# Side-chain changes at a nanobody interface with a Halalkalibacter enzyme

The target was the bifunctional adenosylcobinamide kinase/adenosylcobinamide-phosphate guanylyltransferase of Halalkalibacter, or possibly one domain of it. The site was a helical surface and an adjoining loop, and the binder was a 115-residue nanobody. All structures were computer models, and effects on binding were predicted from them rather than measured.

Target sequence: MKHASGAGPAEIQWYNGYERCPHPSRNQTGTVIIFGLEAIVRAFLTEGEAEARERFHLWLESWLCWEQSGGLLYLIGSDVGKGVVPLEKEARLFRDHVGVCFQEVARKAKRVDLIWYGLATQLK

Starting nanobody, numbered sequentially rather than by an antibody scheme: QLQLVESGGGLVQAGGSMRLSCAASRNIDDFMMGWHRQAPGKQRELVAKIGLVFPYYADSVKGRFTISRDNTKNTVYLQMNSLKVEDTAVYYCAAEDFFDHRQYWGQGTQVTVSS

Co-folded model of the target and the binder:
Amino acid sequence: MKHASGAGPAEIQWYNGYERCPHPSRNQTGTVIIFGLEAIVRAFLTEGEAEARERFHLWLESWLCWEQSGGLLYLIGSDVGKGVVPLEKEARLFRDHVGVCFQEVARKAKRVDLIWYGLATQLK
Amino acid sequence: QLQLVESGGGLVQAGGSMRLSCAASRNIDDFMMGWHRQAPGKQRELVAKIGLVFPYYADSVKGRFTISRDNTKNTVYLQMNSLKVEDTAVYYCAAEDFFDHRQYWGQGTQVTVSS
């Protein structure tokens, strides 16, 4: 496994999943934070329900490959199956796909935290 | 430049098993690796692919085929069990660079399943 040289905390690259689905580049170094993971899943579903899970896997694998070379990756998503967000406005299919994708991310993450009312609980 | 060479194809009876290998000319750490197949007169179709972690299979082969990779040997495998006559095809190893999406293909190996 390679580590990117010059990777300090000085450069943090934020990506808003509600604005676009970011892809890694080979020259990218440092810390990447991607929030709105549920919006990225929604975008893949909108492009094609049958291919959405495969596209999410490919996307995730590309970031994991990038992180393996020395980057530090944080993925932040909302639990669309629970909480005060108006769940009645979302299709049942969207919630199911987000749930499956989040389980896959959690299996590969080095650390998973649940944030509830400002309290963090480490799940792994 | 990445070169891919398949091996392990041949003739097998229905119900039998076969293992294909794909040797890469260099390190495959940055590649999504996969197997495709093309039967005579048909379009090439995805069989299986594997990244760093996730394997993916076409519905027609789920439960029967297993893809794996050994990055220390720059090699990808396809274990094919419970073979059917409809699995008869030329099988191609494929690679896609995770970052620039360039694709590389082997020349293929023939698999023939007899009844």

In the starting model, the backbone of binder residues 52 to 54, in the CDR2 loop, hydrogen-bonded to target E61. CDR3 reached from that helix to the target loop around R26. Binder D30 and D97 formed salt bridges with target R26, as did binder K49 with target E54.

## CDR2, CDR3 and their flanks

The first variant combined V53I, F98Y and H101F. Binder V53 had rested against target K108 and F98 against target E61, S62 and C65, while H101 had no lasting partner. Considered together, the mutations improved predicted binding, and the variant became the running best. I53 also reached target L64, Y98 kept its packing and added hydrogen bonds to target E61 and, through backbone, H23, and F101 settled against target H23. Extra nonpolar surface and new polar bonds probably helped, although no single mutation could be credited.

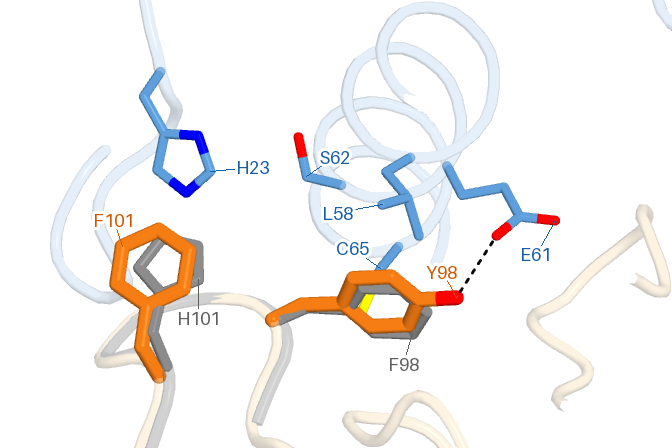
F98Y and H101F beside target H23, L58, E61, S62 and C65, with old side chains in gray, new ones in orange and target residues in blue. Here and below, any dashes link polar atoms that lie close in one sampled model; only those that persist from model to model count as bonds in the text.

P55I replaced a CDR2 proline that had no persistent contact with the target. Within the binder, this change increased predicted affinity, and it was carried forward. I55 did not engage the target either, but binder Y98 took over from M32 in packing against target L58, and K49 stopped packing against target E54. Proline restricts the backbone, so its removal may have let CDR2 settle more favorably.

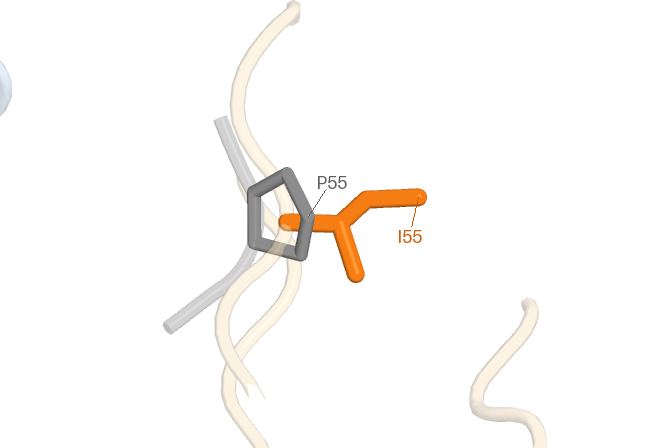
P55I, with no target residue near enough to be drawn.

Q103R altered a CDR3 residue that also lacked a stable target partner. Once it was in the sequence, predicted affinity was essentially unchanged, and the mutation was not kept. Binder M32 regained its contact with target L58, but the arginine found no partner, which probably explains why its charge mattered little.

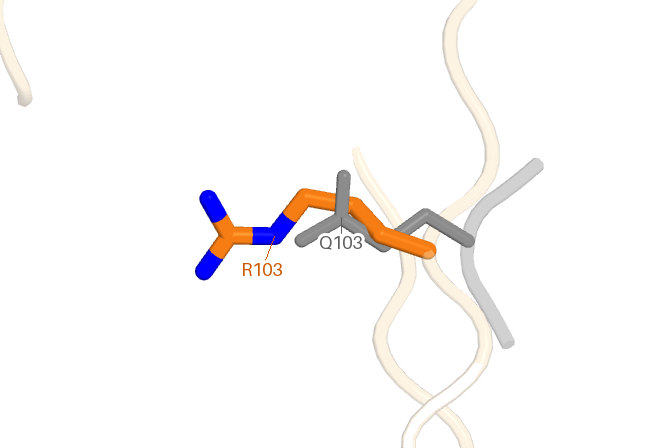
Q103R, with no target residue within drawing distance.

The next variant carried L52Y, F54V and F99Y. Binder L52 had touched target L64 and C65, F54 had lain against target H57, L60 and E61, and F99 had nestled among target P24, S25, R26, C65 and W66. Grafting these mutations onto the running best loosened its modelled grip, and they were dropped. Y52 traded target L64 for Q68, V54 lost target H57 and L60, and Y99 kept the old packing. Nearby, I53 gained target L60 and Y98 lost target L58. A plausible cause was that valine was too small to cover the surface beneath the F54 ring, though Y52 may have contributed.

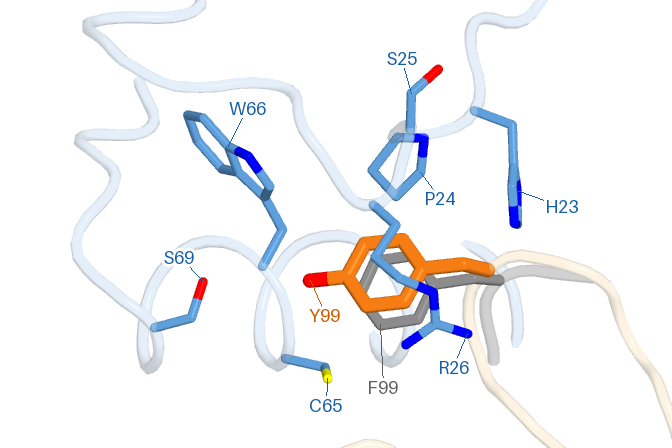
F99Y among target H23, P24, S25, R26, C65 and W66.

## CDR1 and the helix around target E61

D29N, M32R and I55T were introduced together. Binder D29 had only grazed target C65, M32 had brushed target L58 and E61, and I55 had no regular partner. The model indicated improved binding, and this variant became the running best. R32 now packed against target L58 and L52 against target E61, while N29 and T55 remained peripheral. The long arginine side chain may have supplied useful packing, and the more positive overall charge may have suited a helix bearing target E54 and E61. The individual contributions were not separated.

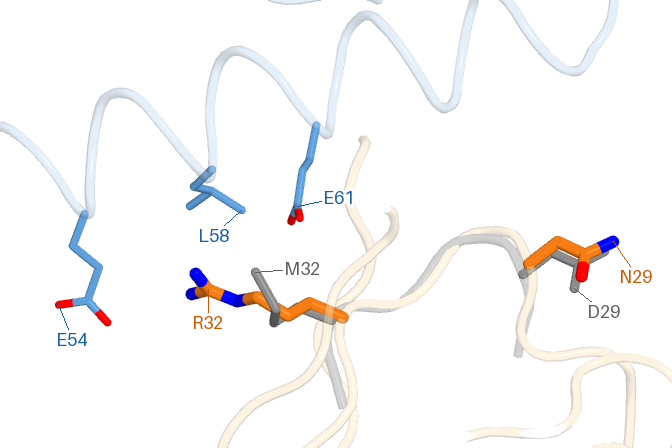
M32R and D29N with target E54, L58 and E61.

Another variant combined L52V, F54M and Y98H. Binder L52 had contacted target E61, L64, C65 and Q68, F54 had covered target H57, L60, E61 and E104, and Y98 had spanned target L58, E61, S62 and C65. With the binder so modified, predicted affinity fell sharply, and the running best stood. The backbone hydrogen bonds survived, but V52 no longer packed against target E61 or Q68, and M54 exchanged target L60 and E104 for K108. H98 lacked the hydrogen bond to target E61, and both it and F101 lost target L58. The smaller side chains apparently covered the helix too thinly.

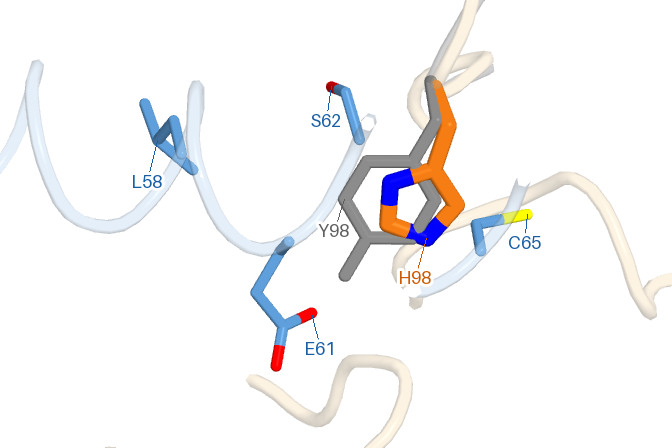
Y98H beside target L58, E61, S62 and C65.

G51P, D97K and F99M changed a glycine that skimmed target E61, an aspartate paired with target R26, and the ring lodged between the target loop and W66. Taken together, they greatly worsened predicted binding and were discarded. The variant could not be placed reliably on the target, so its contacts were unknown. Lysine might have been repelled by target R26, proline might have distorted CDR2, and methionine offered no flat aromatic face.

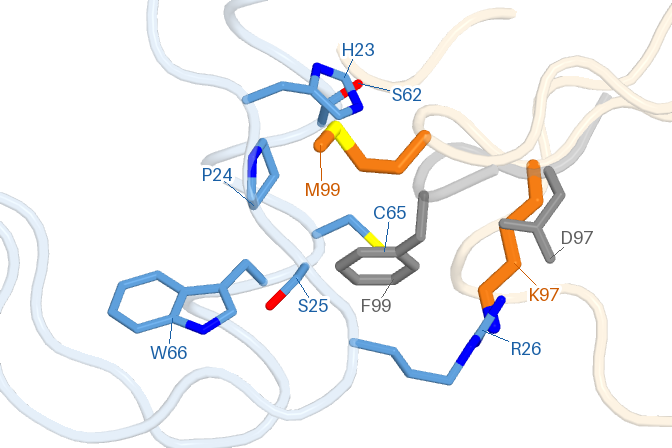
F99M and D97K laid onto the earlier design's pose, near target P24, S25, R26, C65 and W66.

G51E, F54Y and Y98L all surrounded target E61, which G51 had touched lightly and both rings had packed against. Within the binder, these changes decreased predicted affinity by a wide margin, and none was retained. No dependable binding arrangement emerged. A glutamate close to target E61 could have caused repulsion, and leucine could not reproduce the side-chain hydrogen bonding of Y98, but both explanations were conjecture.

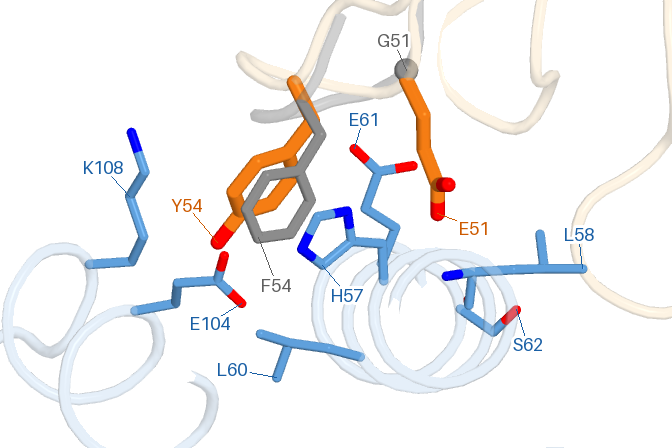
F54Y and G51E superimposed on the earlier design's pose, with target H57, L60, E61, E104 and K108.

## The aromatic contacts and their neighbors

F99Y was then made alone, at the ring that contacted target P24, S25, R26, C65 and W66. Once it was in place, expected affinity stayed about the same, and F99 was retained. Tyrosine preserved that packing and added a backbone hydrogen bond with target H23, suggesting that the ring mattered more than the hydroxyl. The result also pointed to the CDR2 mutations as the likelier cause of the earlier loss with L52Y, F54V and F99Y.

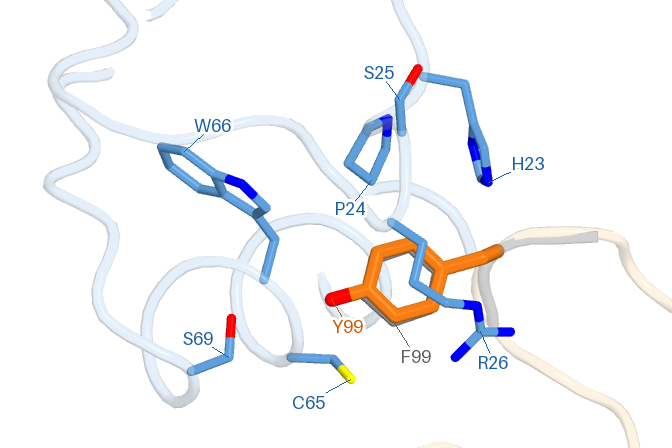
F99Y with target H23, P24, S25, R26, C65 and W66.

F54Y, also made alone, added a hydroxyl to the ring lying on target H57, L60, E61 and E104. Grafting it onto the running best left the predicted grip much as it was, and it was not adopted. Y54 hydrogen-bonded to target E104 but no longer packed against that residue or L60. The polar gain may simply have offset the lost packing.

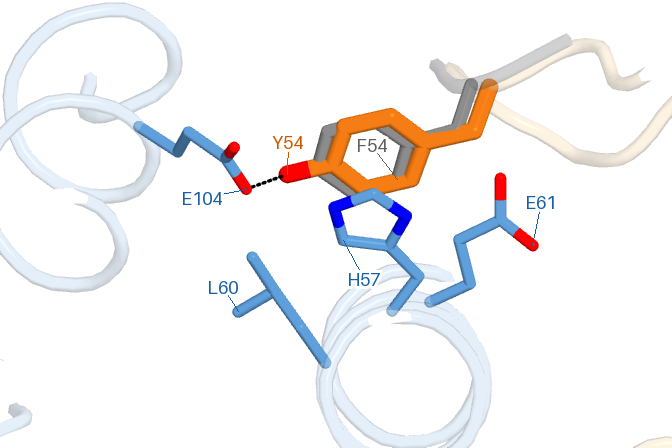
F54Y beside target H57, L60, E61 and E104.

L52I, I53L and E96I followed. Binder L52 had lain along target E61, L64, C65 and Q68, I53 had touched target E61, L64 and K108, and E96 had just reached target L58. The model returned essentially unaltered binding, so the running best stayed. I52 kept the same partners, L53 shifted its packing from target E61 to L60, and I96 made no lasting contact. Binder F99 gained a backbone hydrogen bond with target H23. Positions 52 and 53 seemed to accept either isomer, perhaps because size and nonpolar character were conserved.

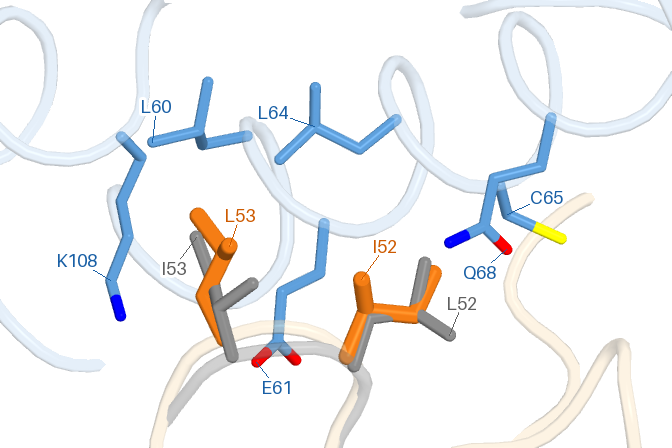
L52I and I53L against target L60, E61, L64, C65, Q68 and K108.

F54P, Y98W and F99W replaced the rings that had covered target H57 and L60, target L58 and S62, and target R26 and W66, respectively. Through these mutations, computed affinity fell steeply, and the variant was set aside. Its position on the target was too uncertain to read contacts from. Proline removed both a ring and a backbone amide hydrogen near target E61, and the adjacent tryptophans may have been too bulky.

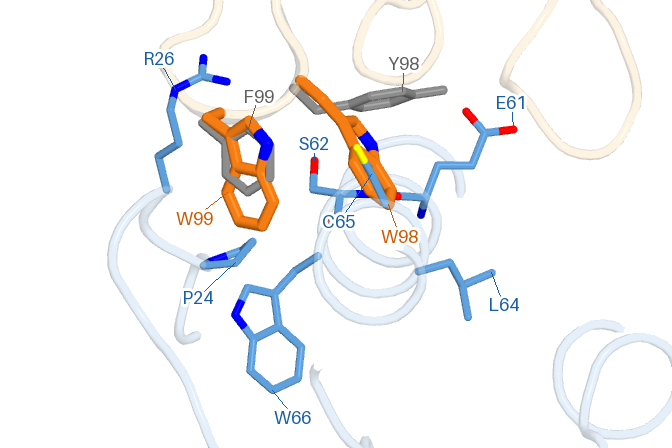
F99W and Y98W laid onto the earlier design's pose, with target P24, R26, E61, S62, C65 and W66.

A further variant carried L52Q, E96F and Y98L. Binder L52 had packed along the helix from target E61 to Q68, E96 had grazed target L58, and Y98 had combined helix packing with hydrogen bonds to target H23, E61 and S62. Considered as a set, the mutations worsened predicted binding and were not kept. Q52 lost target L64 and Q68, and L98 retained only packing against target S62. F96 gained target L58 as F101 lost it. New salt bridges, from binder R32 to target E61 and binder D100 to target R26, apparently could not make up for these losses.

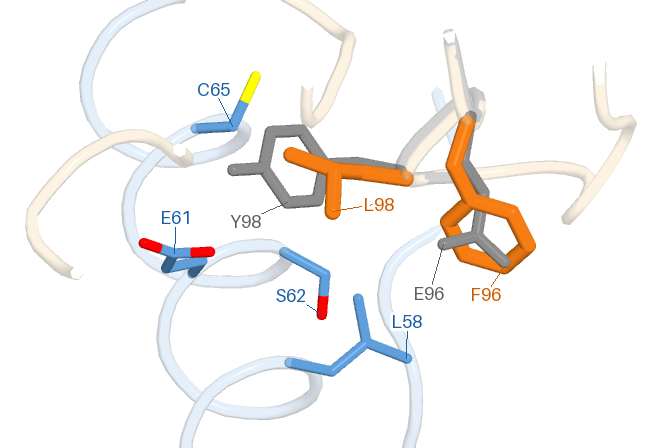
Y98L and E96F near target L58, E61, S62 and C65.

## The target loop and the adjoining helix

I53M, F54N and D97W affected both sides of the site. Binder I53 had touched target E61, L64 and K108, F54 had covered the patch around target H57 and L60, and D97 had paired with target R26. Within the binder, the changes strongly decreased predicted affinity and were rejected. No trustworthy pose was available to explain this, although losing an aromatic ring and a charge pair at once was a plausible cause.

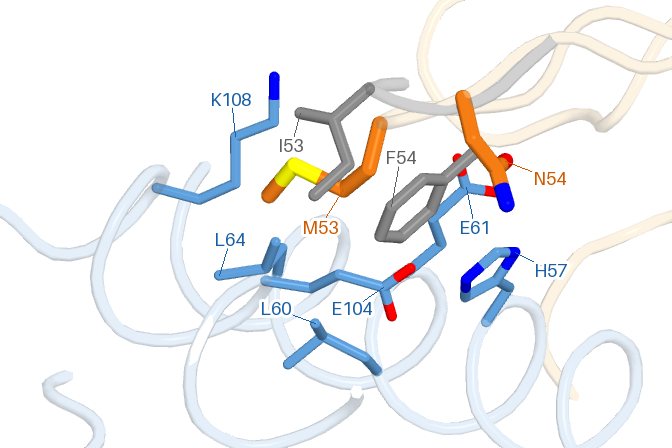
I53M and F54N placed on the earlier design's pose, beside target H57, L60, E61, L64, E104 and K108.

F101Y modified the ring resting against target H23 and L58. Once it was in the sequence, modelled affinity was about the same, and F101 stayed. Y101 kept both partners and hydrogen-bonded to target H23, while binder E96 came to pack against target L58. The new bond may have done little more than replace one with water.

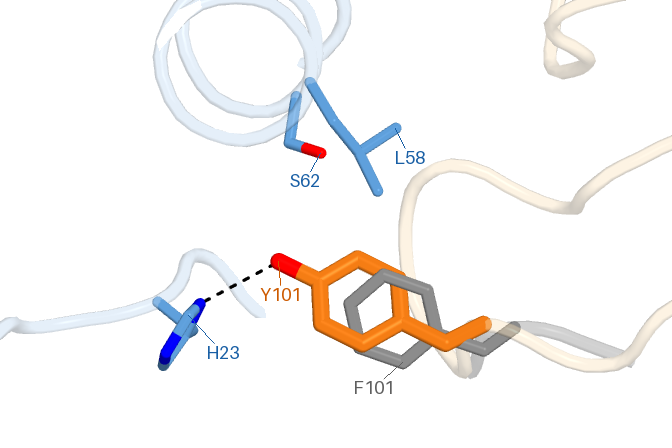
F101Y with target H23, L58 and S62.

F99Q put a polar amide in place of the ring set among target P24, S25, R26, C65 and W66. Grafting it onto the running best greatly loosened the predicted grip, and it was discarded. Q99 hydrogen-bonded to and packed against target R26 but lost the other partners. The salt bridges from binder D30 and D97 to target R26 also vanished, as did the backbone bond between Y98 and target H23, although E96 gained packing against target L58. Since tyrosine had been tolerated here, an aromatic ring probably both filled the space between loop and helix and aligned the surrounding polar contacts.

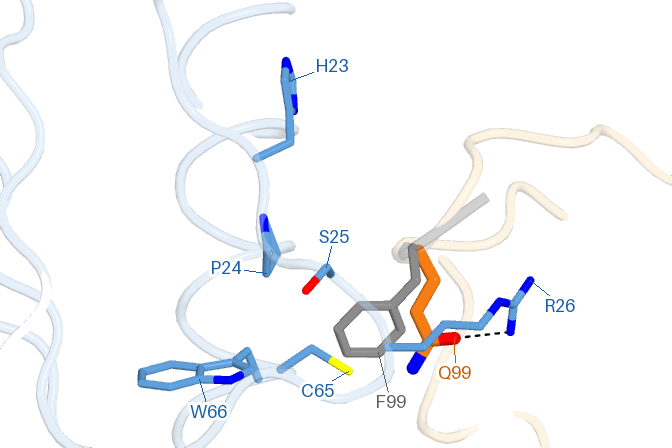
F99Q among target H23, P24, S25, R26, C65 and W66.

R32Y, F54V and Y98S changed residues facing the helix. Binder R32 had touched target L58, F54 had covered target H57, L60, E61 and E104, and Y98 had stretched from target L58 to C65. With these modifications, predicted affinity dropped far below that of the running best, which was kept. The models offered no reliable placement. Shrinking both rings likely removed much of the helix packing, while the role of R32Y remained unresolved.

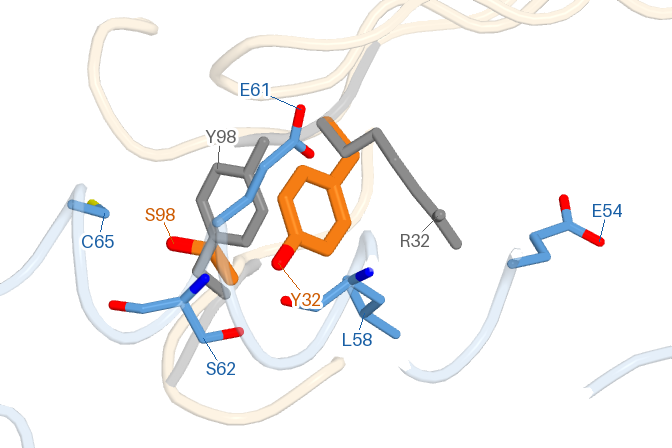
Y98S and R32Y overlaid on the earlier design's pose, with target E54, L58, E61, S62 and C65.

E96I, F99Y and Q103R were also combined. Binder E96 had brushed target L58, F99 had sat between the target loop and W66, and Q103 had no consistent partner. Considered jointly, they left predicted binding about where it was and were not adopted. Y99 again kept the packing and added a backbone hydrogen bond with target H23, whereas I96 and R103 made no sustained contact. The interface seemed to have changed too little to matter.

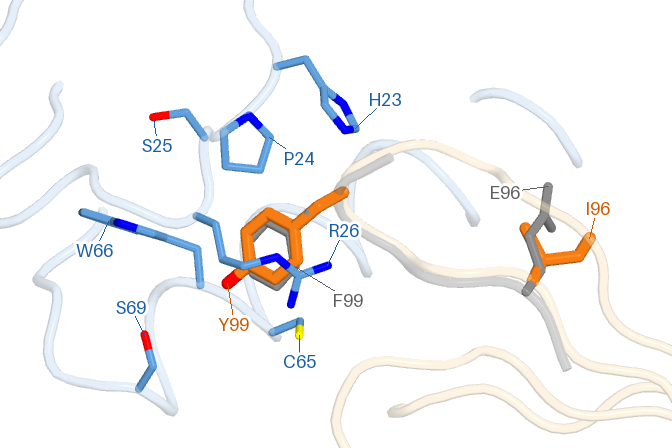
F99Y and E96I with target H23, P24, S25, R26, C65 and W66.

## The interface as a whole

The best design overall was the variant that introduced D29N, M32R and I55T. It differed from the start by D29N, M32R, V53I, P55T, F98Y and H101F. It was predicted to bind far better than the starting nanobody, and its interface was modelled with confidence.

Final sequence: QLQLVESGGGLVQAGGSMRLSCAASRNINDFRMGWHRQAPGKQRELVAKIGLIFTYYADSVKGRFTISRDNTKNTVYLQMNSLKVEDTAVYYCAAEDYFDFRQYWGQGTQVTVSS

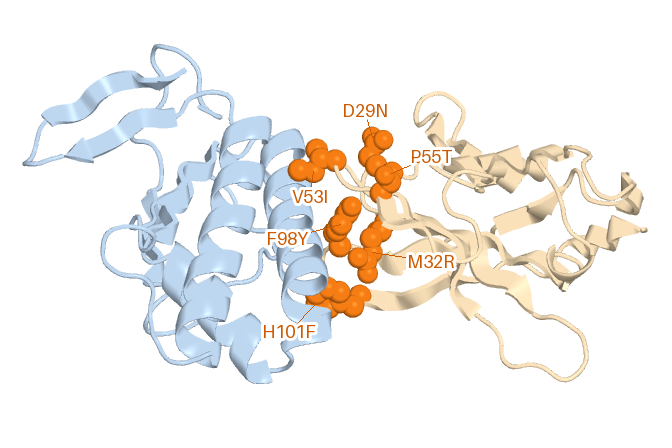
The whole final complex, with the target in pale blue, the binder in pale orange and side chains that differ from the start as orange spheres.

The predictions favored aromatic rings at binder positions 54, 98 and 99. The evidence was clearest at 99, where phenylalanine or tyrosine fitted between the target loop and helix and glutamine did not. Position 54 accepted either ring against target H57 and E61, and tyrosine at 98 combined helix packing with hydrogen bonds. Every variant with something other than phenylalanine or tyrosine at 54 or 98 fared worse, although each also carried other mutations.

Around these rings, the models favored leucine or isoleucine at binder 52 and 53 over target L64, with the CDR2 backbone bonded to target E61, and phenylalanine or tyrosine at 101 against target H23 and L58. The best design also placed binder R32 on target L58, acidic D30 and D97 beside target R26, and basic K49 beside target E54. Extra hydroxyls at 54, 99 and 101 brought no clear predicted gain, nor did arginine at 103. The predictions argued against proline at 55 and against giving up the central rings, and more tentatively against replacing binder G51 or D97.